Target, a YhbY family RNA-binding protein from Lactobacillaceae: MNFKTKQRKFLMSKAQTMKPIMQIGKMGLTETALEQLVQLIDKRELIKISLLQNTEVTGDEITEILRDFDPAIKVVQVIGSKVILYKKAPKESNRKISVELDSLR

Starting nanobody (VHH), numbered sequentially like the target: QVQLVESGGGLVQPGGSLRLSCAASGFRIILSDMYWVRQAPGKGPEWLSHMKRYSGTTKYTDSVKGRFTISRDNAKNTLYLQMNSLKPDDTAVYYCVALRYEEEPELYWGQGTQVTVSS

Co-folded model of the target and the binder:
């Protein structure tokens, strides 16, 4: 499922001032890192992660792995060493960004 | 718990084909470097083929290039080795090997499956 233009602009605007909440380093995208990512995105819905200089994983590879791992995770943008990810929270009490996003048809 | 279970070995005539499978559990193979390694009687291990973590870029040793094909099915978490144009020199125990990256790189080996190429 792709975002509409208004929805993408909204998410990118929200993400612009966000600091990366998670960093991918020397070991690349590990099982532990993937588990951590899920815990974070399930609560926050929109996260920014940073690919450190010493990592071998690319933004395109992360996109492909996440698509296979959890189809509900959407890649909003890959820019430079940053990857911006969105997932509608499975728990209704954590749904903040998704409520606003869904109103933008 | 990490496990690698090979299957598909057996007896085949020269010129024949076999497809080996390696069912992985306890980790996702897309996150690991995956290898096929064989050990013939009285010889050291020979690292035949590599599938790179993430991209799945493949490499082969010269002795099997053009005859063997490594592939994976991420949905089934299974690695494969298609072996064509088999020769008696291919007789060996074939192992699936995973290089996992967590706190440190660590190798995991399957139990092996016997391939015998004989008339």
């Amino acid at each position: 499922m792709n975002f509409k233009t208004k929805q993408r602009k909204f998410l990118m605007s929200k993400a612009q001032t966000m600091k990366p909440i998670m960093q991918i380093g020397k070991m690349g995208l590990t099982e532990t890192a993937l588990e951590q990512l899920v815990q974070l995105i399930d609560k926050r819905e929109l996260i920014k992660i940073s690919l450190l200089q010493n990592t071998e994983v690319t933004g395109d590879e992360i996109t492909e792995i996440l698509r296979d791992f959890d189809p509900a995770i959407k890649v909003v943008q890959v820019i430079g060493s940053k990857v911006i990810l969105y997932k509608k929270a499975p728990k209704e009490s954590n749904r903040k960004i998704s409520v606003e996003l869904d109103s933008l048809r | 718990q990490v496990q690698l279970v090979e299957s598909g070995g057996g007896l085949v005539q020269p010129g024949g084909s076999l497809r080996l499978s390696c069912a992985a559990s306890g980790f996702r193979i897309i996150l690991s470097d995956m290898y096929w390694v064989r050990q013939a009687p009285g010889k050291g291990p020979e690292w035949l083929s590599h599938m790179k973590r993430y991209s799945g870029t493949t490499k082969y040793t010269d002795s099997v290039k053009g005859r063997f094909t490594i592939s994976r099915d991420n949905a089934k978490n299974t690695l494969y080795l298609q072996m064509n144009s088999l020769k008696p020199d291919d007789t060996a125990v074939y192992y699936c090997v995973a290089l996992r990256y967590e706190e440190e790189p660590e190798l995991y080996w399957g139990q092996g499956t016997q391939v015998t190429v004989s008339s």

The target site combines a helical surface (Glu31, Leu34, Glu35, Glu61, Ile65, Phe69) with loops spanning Lys26 to Thr30 and Asn54 to Val57. It mixes hydrophobic and acidic side chains, and all three binder CDR loops reach it. Every structure and effect described here comes from computational prediction, with nothing measured.

## Round 1: S55G and Y101L

S55G with Y101L is a large predicted loss for binding. In the baseline, the best design so far, binder Ser55 in CDR2 grazes target Glu61, and Tyr101 in CDR3 rests on target Met27. The variant has no reliable pose, so any blame on a looser CDR2 or the missing ring is conjecture.

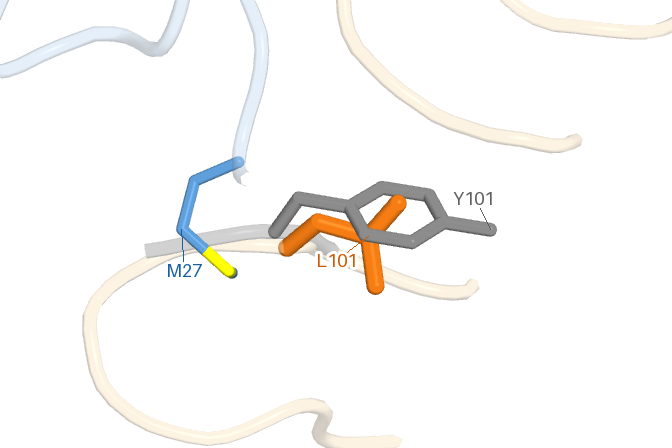
Y101L beside target Met27, with the old side chain gray, the new one orange and target residues blue. Each close-up shows one of several predicted models, with close polar atoms joined by dashes; a bond that most other predictions lack is treated as absent in the text.

## Round 2: Y54W and E104D

The binder with Y54W and E104D is expected to bind far less avidly than the baseline. Binder Tyr54 hydrogen-bonds to the backbone of target Leu29 and packs against Leu29, Val57, Glu61 and Ile65, while binder Glu104 only brushes target Met27. No trustworthy pose emerges. Tryptophan, bulkier and lacking the hydroxyl, is the likelier cause.

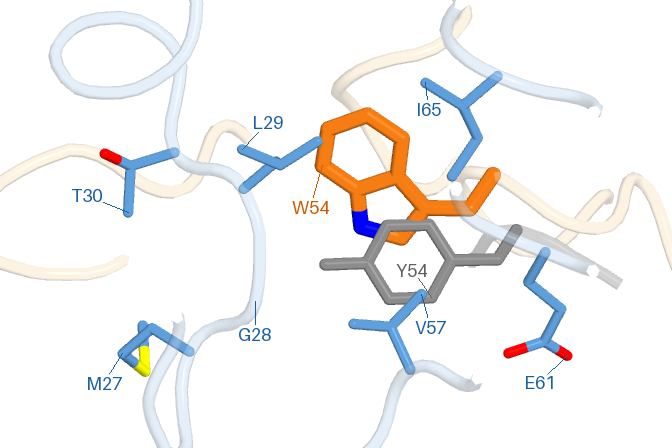
Y54W among target Leu29, Val57, Glu61 and Ile65.

## Round 3: F27L and Y101K

The F27L/Y101K variant is predicted to bind less tightly than the baseline. Binder position 27 in CDR1 skims target Glu31 before and after. Lys101 gives up tyrosine's packing on target Met27, and binder Pro105 loses that contact too. Lysine is probably a poor substitute for a ring against methionine.

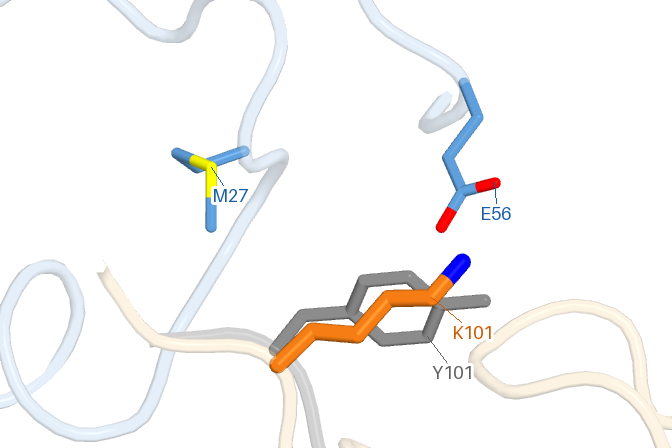
Y101K near target Met27 and Glu56.

## Round 4: R53Y and Y54F

R53Y with Y54F is computed to be a large loss. Baseline Arg53 hydrogen-bonds to the backbone of target Met27, as Tyr54 does to that of Leu29. The mutations may remove both anchors, but the variant cannot be placed with confidence.

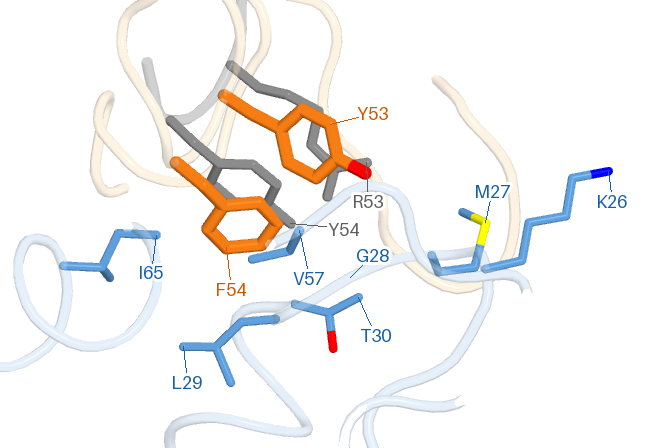
R53Y and Y54F near target Met27, Leu29, Val57 and Ile65.

## Round 5: K52R and E103N

With K52R and E103N, the binder is expected to bind more avidly than the baseline. Binder Lys52 forms a salt bridge with target Glu56, whereas arginine hydrogen-bonds to that residue's backbone and pairs with target Glu61. Binder position 103 stays at the fringe of target Met27 but sheds a negative charge. Either change could suit this acidic site, and both carry forward.

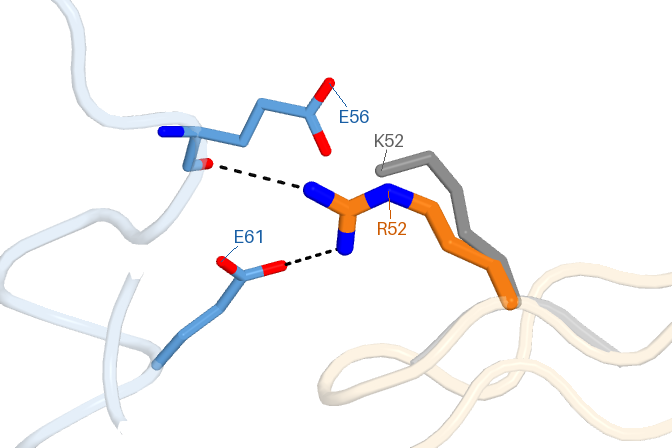
K52R with target Glu56 and Glu61.

## Round 6: R28Y

Taken alone, R28Y is predicted to tighten binding relative to the baseline. Tyrosine in CDR1 keeps arginine's backbone hydrogen bond to target Glu31 and its packing on Glu31, Leu34 and Phe69. The salt bridge to Glu31 passes to binder Arg100, although binder Glu102 now sits near that same negative charge. A ring plausibly suits the leucine and phenylalanine better. Tyr28 joins the baseline.

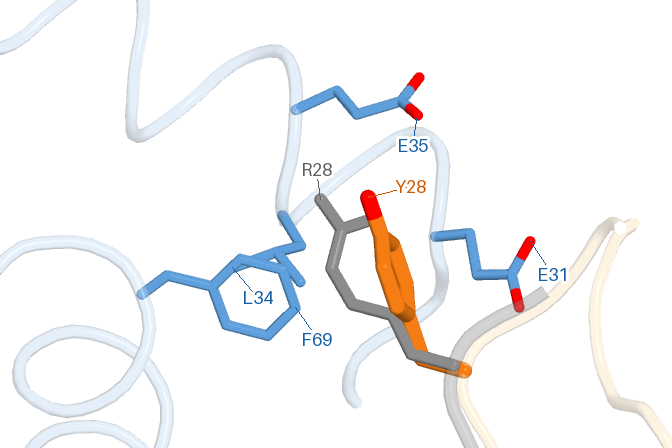
R28Y against target Glu31, Leu34, Glu35 and Phe69.

## Round 7: Y28R and L31F

Y28R with L31F is a large modelled loss. The restored Arg28 misses target Leu34. Binder Leu31 packs on target Leu29, Glu31 and Ile65, whereas phenylalanine adds Thr30 and Leu34 but leaves Ile65. Binder Ile30 also loses target Ile65, and the Arg100 salt bridge disappears. Undoing round 6 probably explains part of the drop.

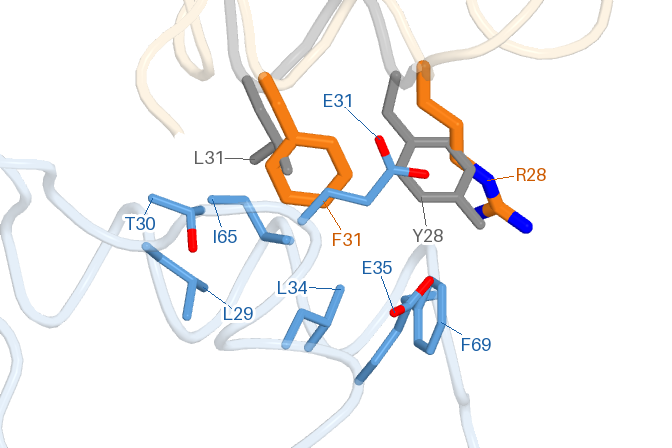
Y28R and L31F near target Glu31, Leu34, Ile65 and Phe69.

## Round 8: F27Y and Y28E

The binder with F27Y and Y28E is expected to bind much less avidly than the baseline. Binder Phe27 hardly meets the target, but Tyr28 covers target Glu31, Leu34 and Phe69. Glutamate would put a negative charge beside an acid and a hydrophobic patch. That is an inference, as no dependable pose results.

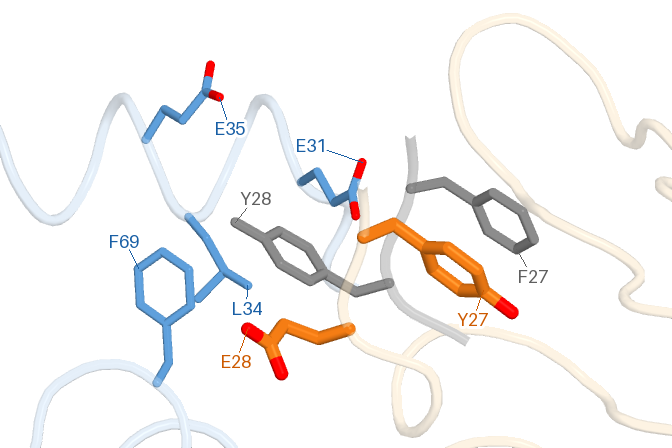
F27Y and Y28E near target Glu31, Leu34, Glu35 and Phe69.

## Round 9: L31F and E104F

The L31F/E104F variant is computed to bind less tightly than the baseline. Binder Phe31 keeps leucine's partners and adds target Thr30, Leu34 and Phe69, while position 104 remains marginal. However, binder Tyr28 loses target Leu34, and binder Glu102 loses its packing on target Glu31 and its bond to the Thr32 backbone. The larger ring at 31 may crowd its neighbors.

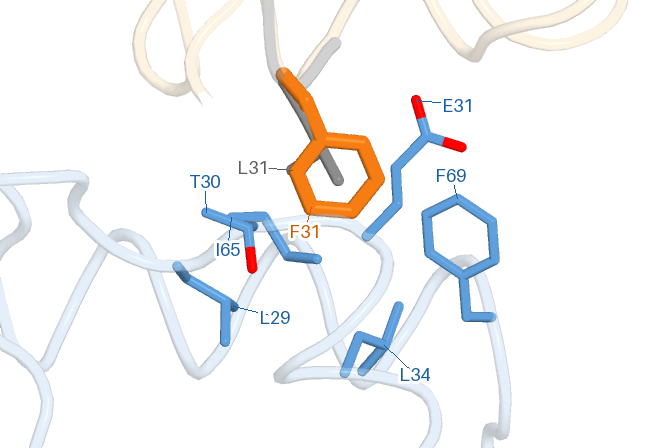
L31F among target Leu29, Leu34, Ile65 and Phe69.

## Round 10: S55F and Y101R

S55F with Y101R is a large predicted loss. Binder Phe55 reaches target Asp60, Glu61 and Glu64, an acidic surface that seems ill-suited to a hydrophobic ring. Binder Arg101 only grazes target Met27, giving up tyrosine's packing much as lysine does. Either could be responsible.

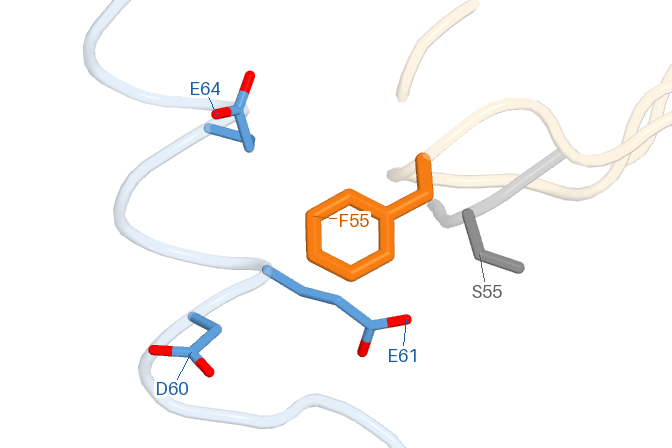
S55F against target Asp60, Glu61 and Glu64.

## Round 11: I29L

The binder with I29L is expected to bind about as avidly as the baseline. Neither side chain at this CDR1 position makes lasting contact with the target, which fits the outcome. Ile29 stays.

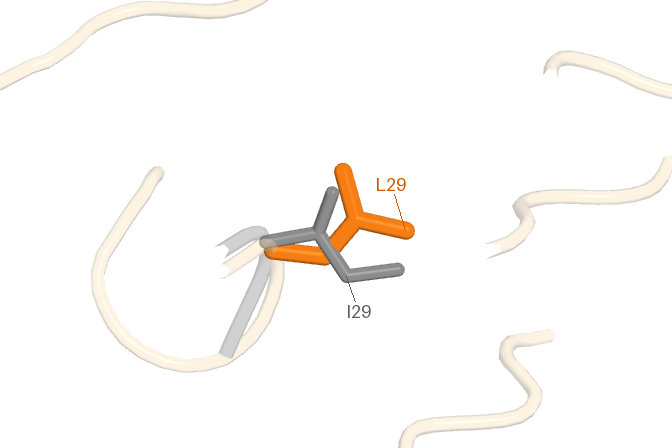
I29L, with no target residue near enough to draw.

## Round 12: L31Y and P105R

The L31Y/P105R variant is predicted to bind far less tightly than the baseline. Binder Leu31 lies against target Leu29, Glu31 and Ile65, and binder Pro105 against target Met27. Both give way to larger, more polar residues that may not fit, though no credible pose is available to check.

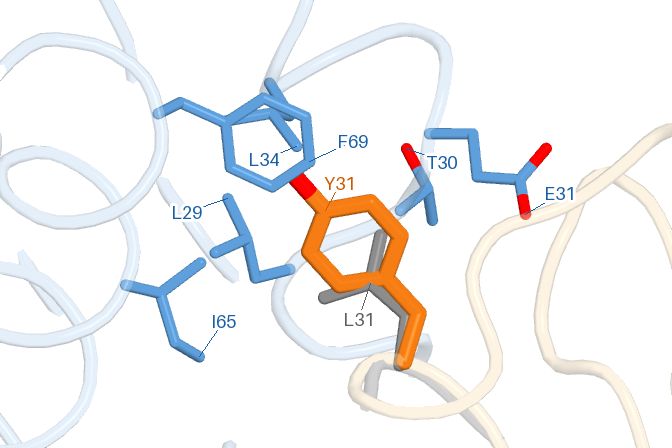
L31Y laid onto the earlier design's pose, near target Leu29, Glu31, Leu34 and Ile65.

## Round 13: L99R and N103S

L99R with N103S is roughly binding-neutral in the prediction. Binder position 99 has no stable target contact either way, while Ser103 newly packs on target Lys26 and hydrogen-bonds to its backbone. Binder Tyr28, Leu31 and Arg52 gain contacts with target Glu35, Thr30 and Glu56, respectively. Binder Arg53 and Glu102 lose their bonds to the target backbone at Met27 and Glu31. These shifts may cancel, and neither mutation is kept.

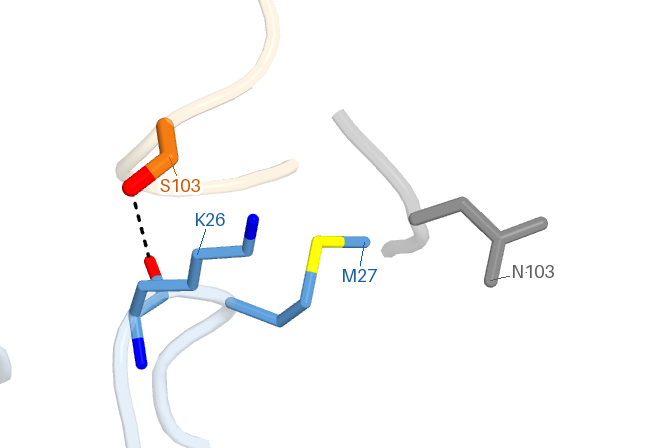
N103S near target Lys26 and Met27, with the old binder laid onto the new pose.

## Round 14: Y54F and E102D

With Y54F and E102D, the binder is expected to bind far less avidly than the baseline. Phenylalanine lacks the hydroxyl that Tyr54 offers the backbone of target Leu29. Aspartate may be too short to keep binder Glu102's hydrogen bonds to target Glu31 and Thr32. The pose is too uncertain to tell these apart.

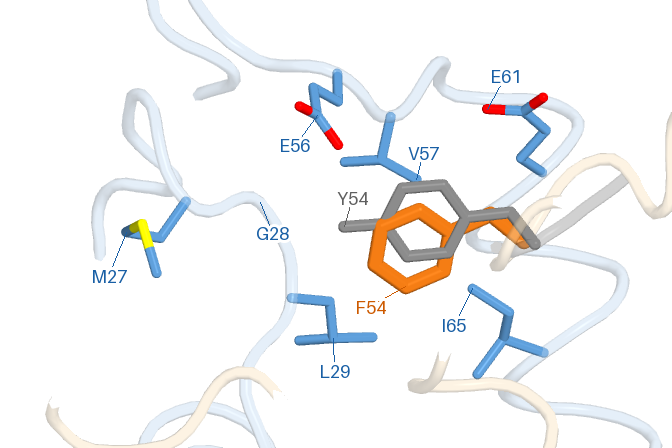
Y54F near target Leu29, Val57, Glu61 and Ile65.

## Round 15: R52Y

Taken alone, R52Y is computed to weaken binding relative to the baseline. Binder Arg52 bonds to the backbone of target Glu56 and forms a salt bridge with Glu61, while tyrosine holds no persistent contact. This suggests the acidic pair prefers a long, positive side chain.

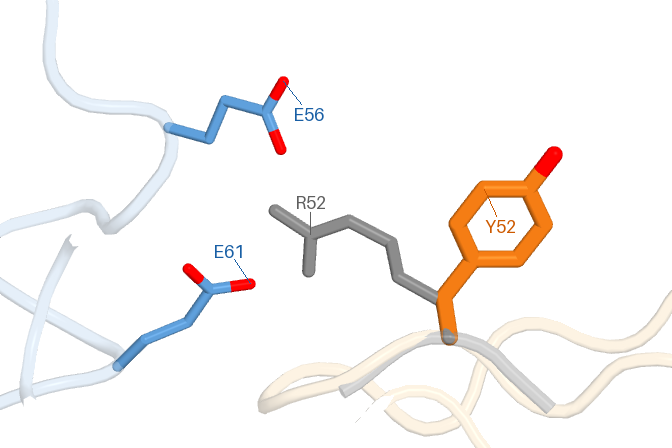
R52Y near target Glu56 and Glu61.

## Round 16: F27L and L99R

F27L with L99R is a predicted gain for binding. Binder position 27 still only skims target Glu31, and position 99 still has no stable contact. Elsewhere, binder Tyr28 gains a hydrogen bond to target Glu35, Leu31 packs on target Thr30, and Arg52 pairs with target Glu56. Binder Glu102 leaves the like charge of target Glu31, while it and Arg53 lose bonds to the target backbone. The neutral round 13 shows these same shifts, so they do not fully explain the gain. Both mutations are kept.

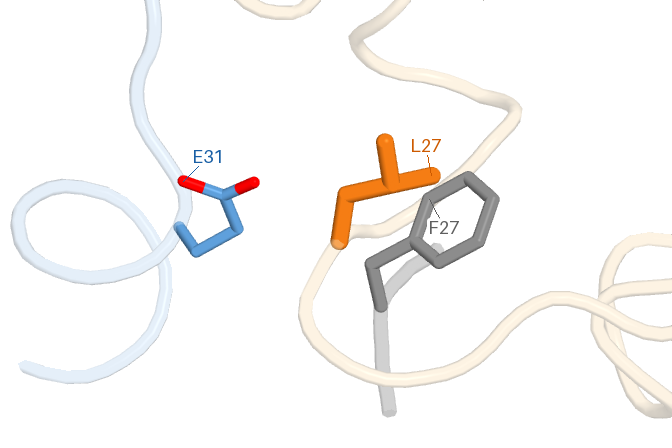
F27L near target Glu31.

## What the target wants

The best design carries F27L, R28Y, K52R, L99R and E103N. Its modelled interface is confident, and it is predicted to bind far better than the start.

Final sequence: QVQLVESGGGLVQPGGSLRLSCAASGLYIILSDMYWVRQAPGKGPEWLSHMRRYSGTTKYTDSVKGRFTISRDNAKNTLYLQMNSLKPDDTAVYYCVARRYENEPELYWGQGTQVTVSS

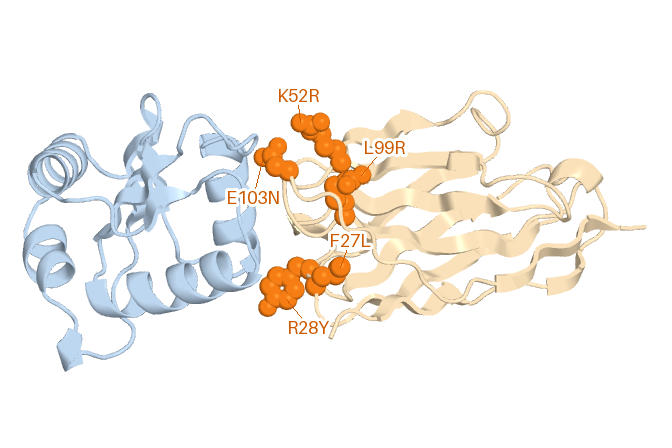
The final complex, with the target pale blue, the binder pale orange and side chains that differ from the start as orange spheres.

In CDR1, the predictions favor tyrosine at 28, covering target Leu34 and Phe69 and bonding to Glu35. They also favor aliphatic residues at 30 and 31 against target Ile65. In CDR2, they favor arginine at 52 for the acids around target Glu56, and tyrosine at 54 to combine hydrophobic packing with a bond to the target's Leu29 backbone.

In the final CDR3, Arg100 pairs with target Glu31 and Tyr101 packs on target Met27 and Thr30. Binder Glu102 and Asn103 hydrogen-bond to the target's loops, although Glu102 and binder Asp33 sit near the like charge of target Glu56.

The predictions disfavor tyrosine at binder position 52, aromatic residues at 31, glutamate at 28, and replacing Tyr54 or Tyr101. Only the first of these is tested alone, so the others are less certain.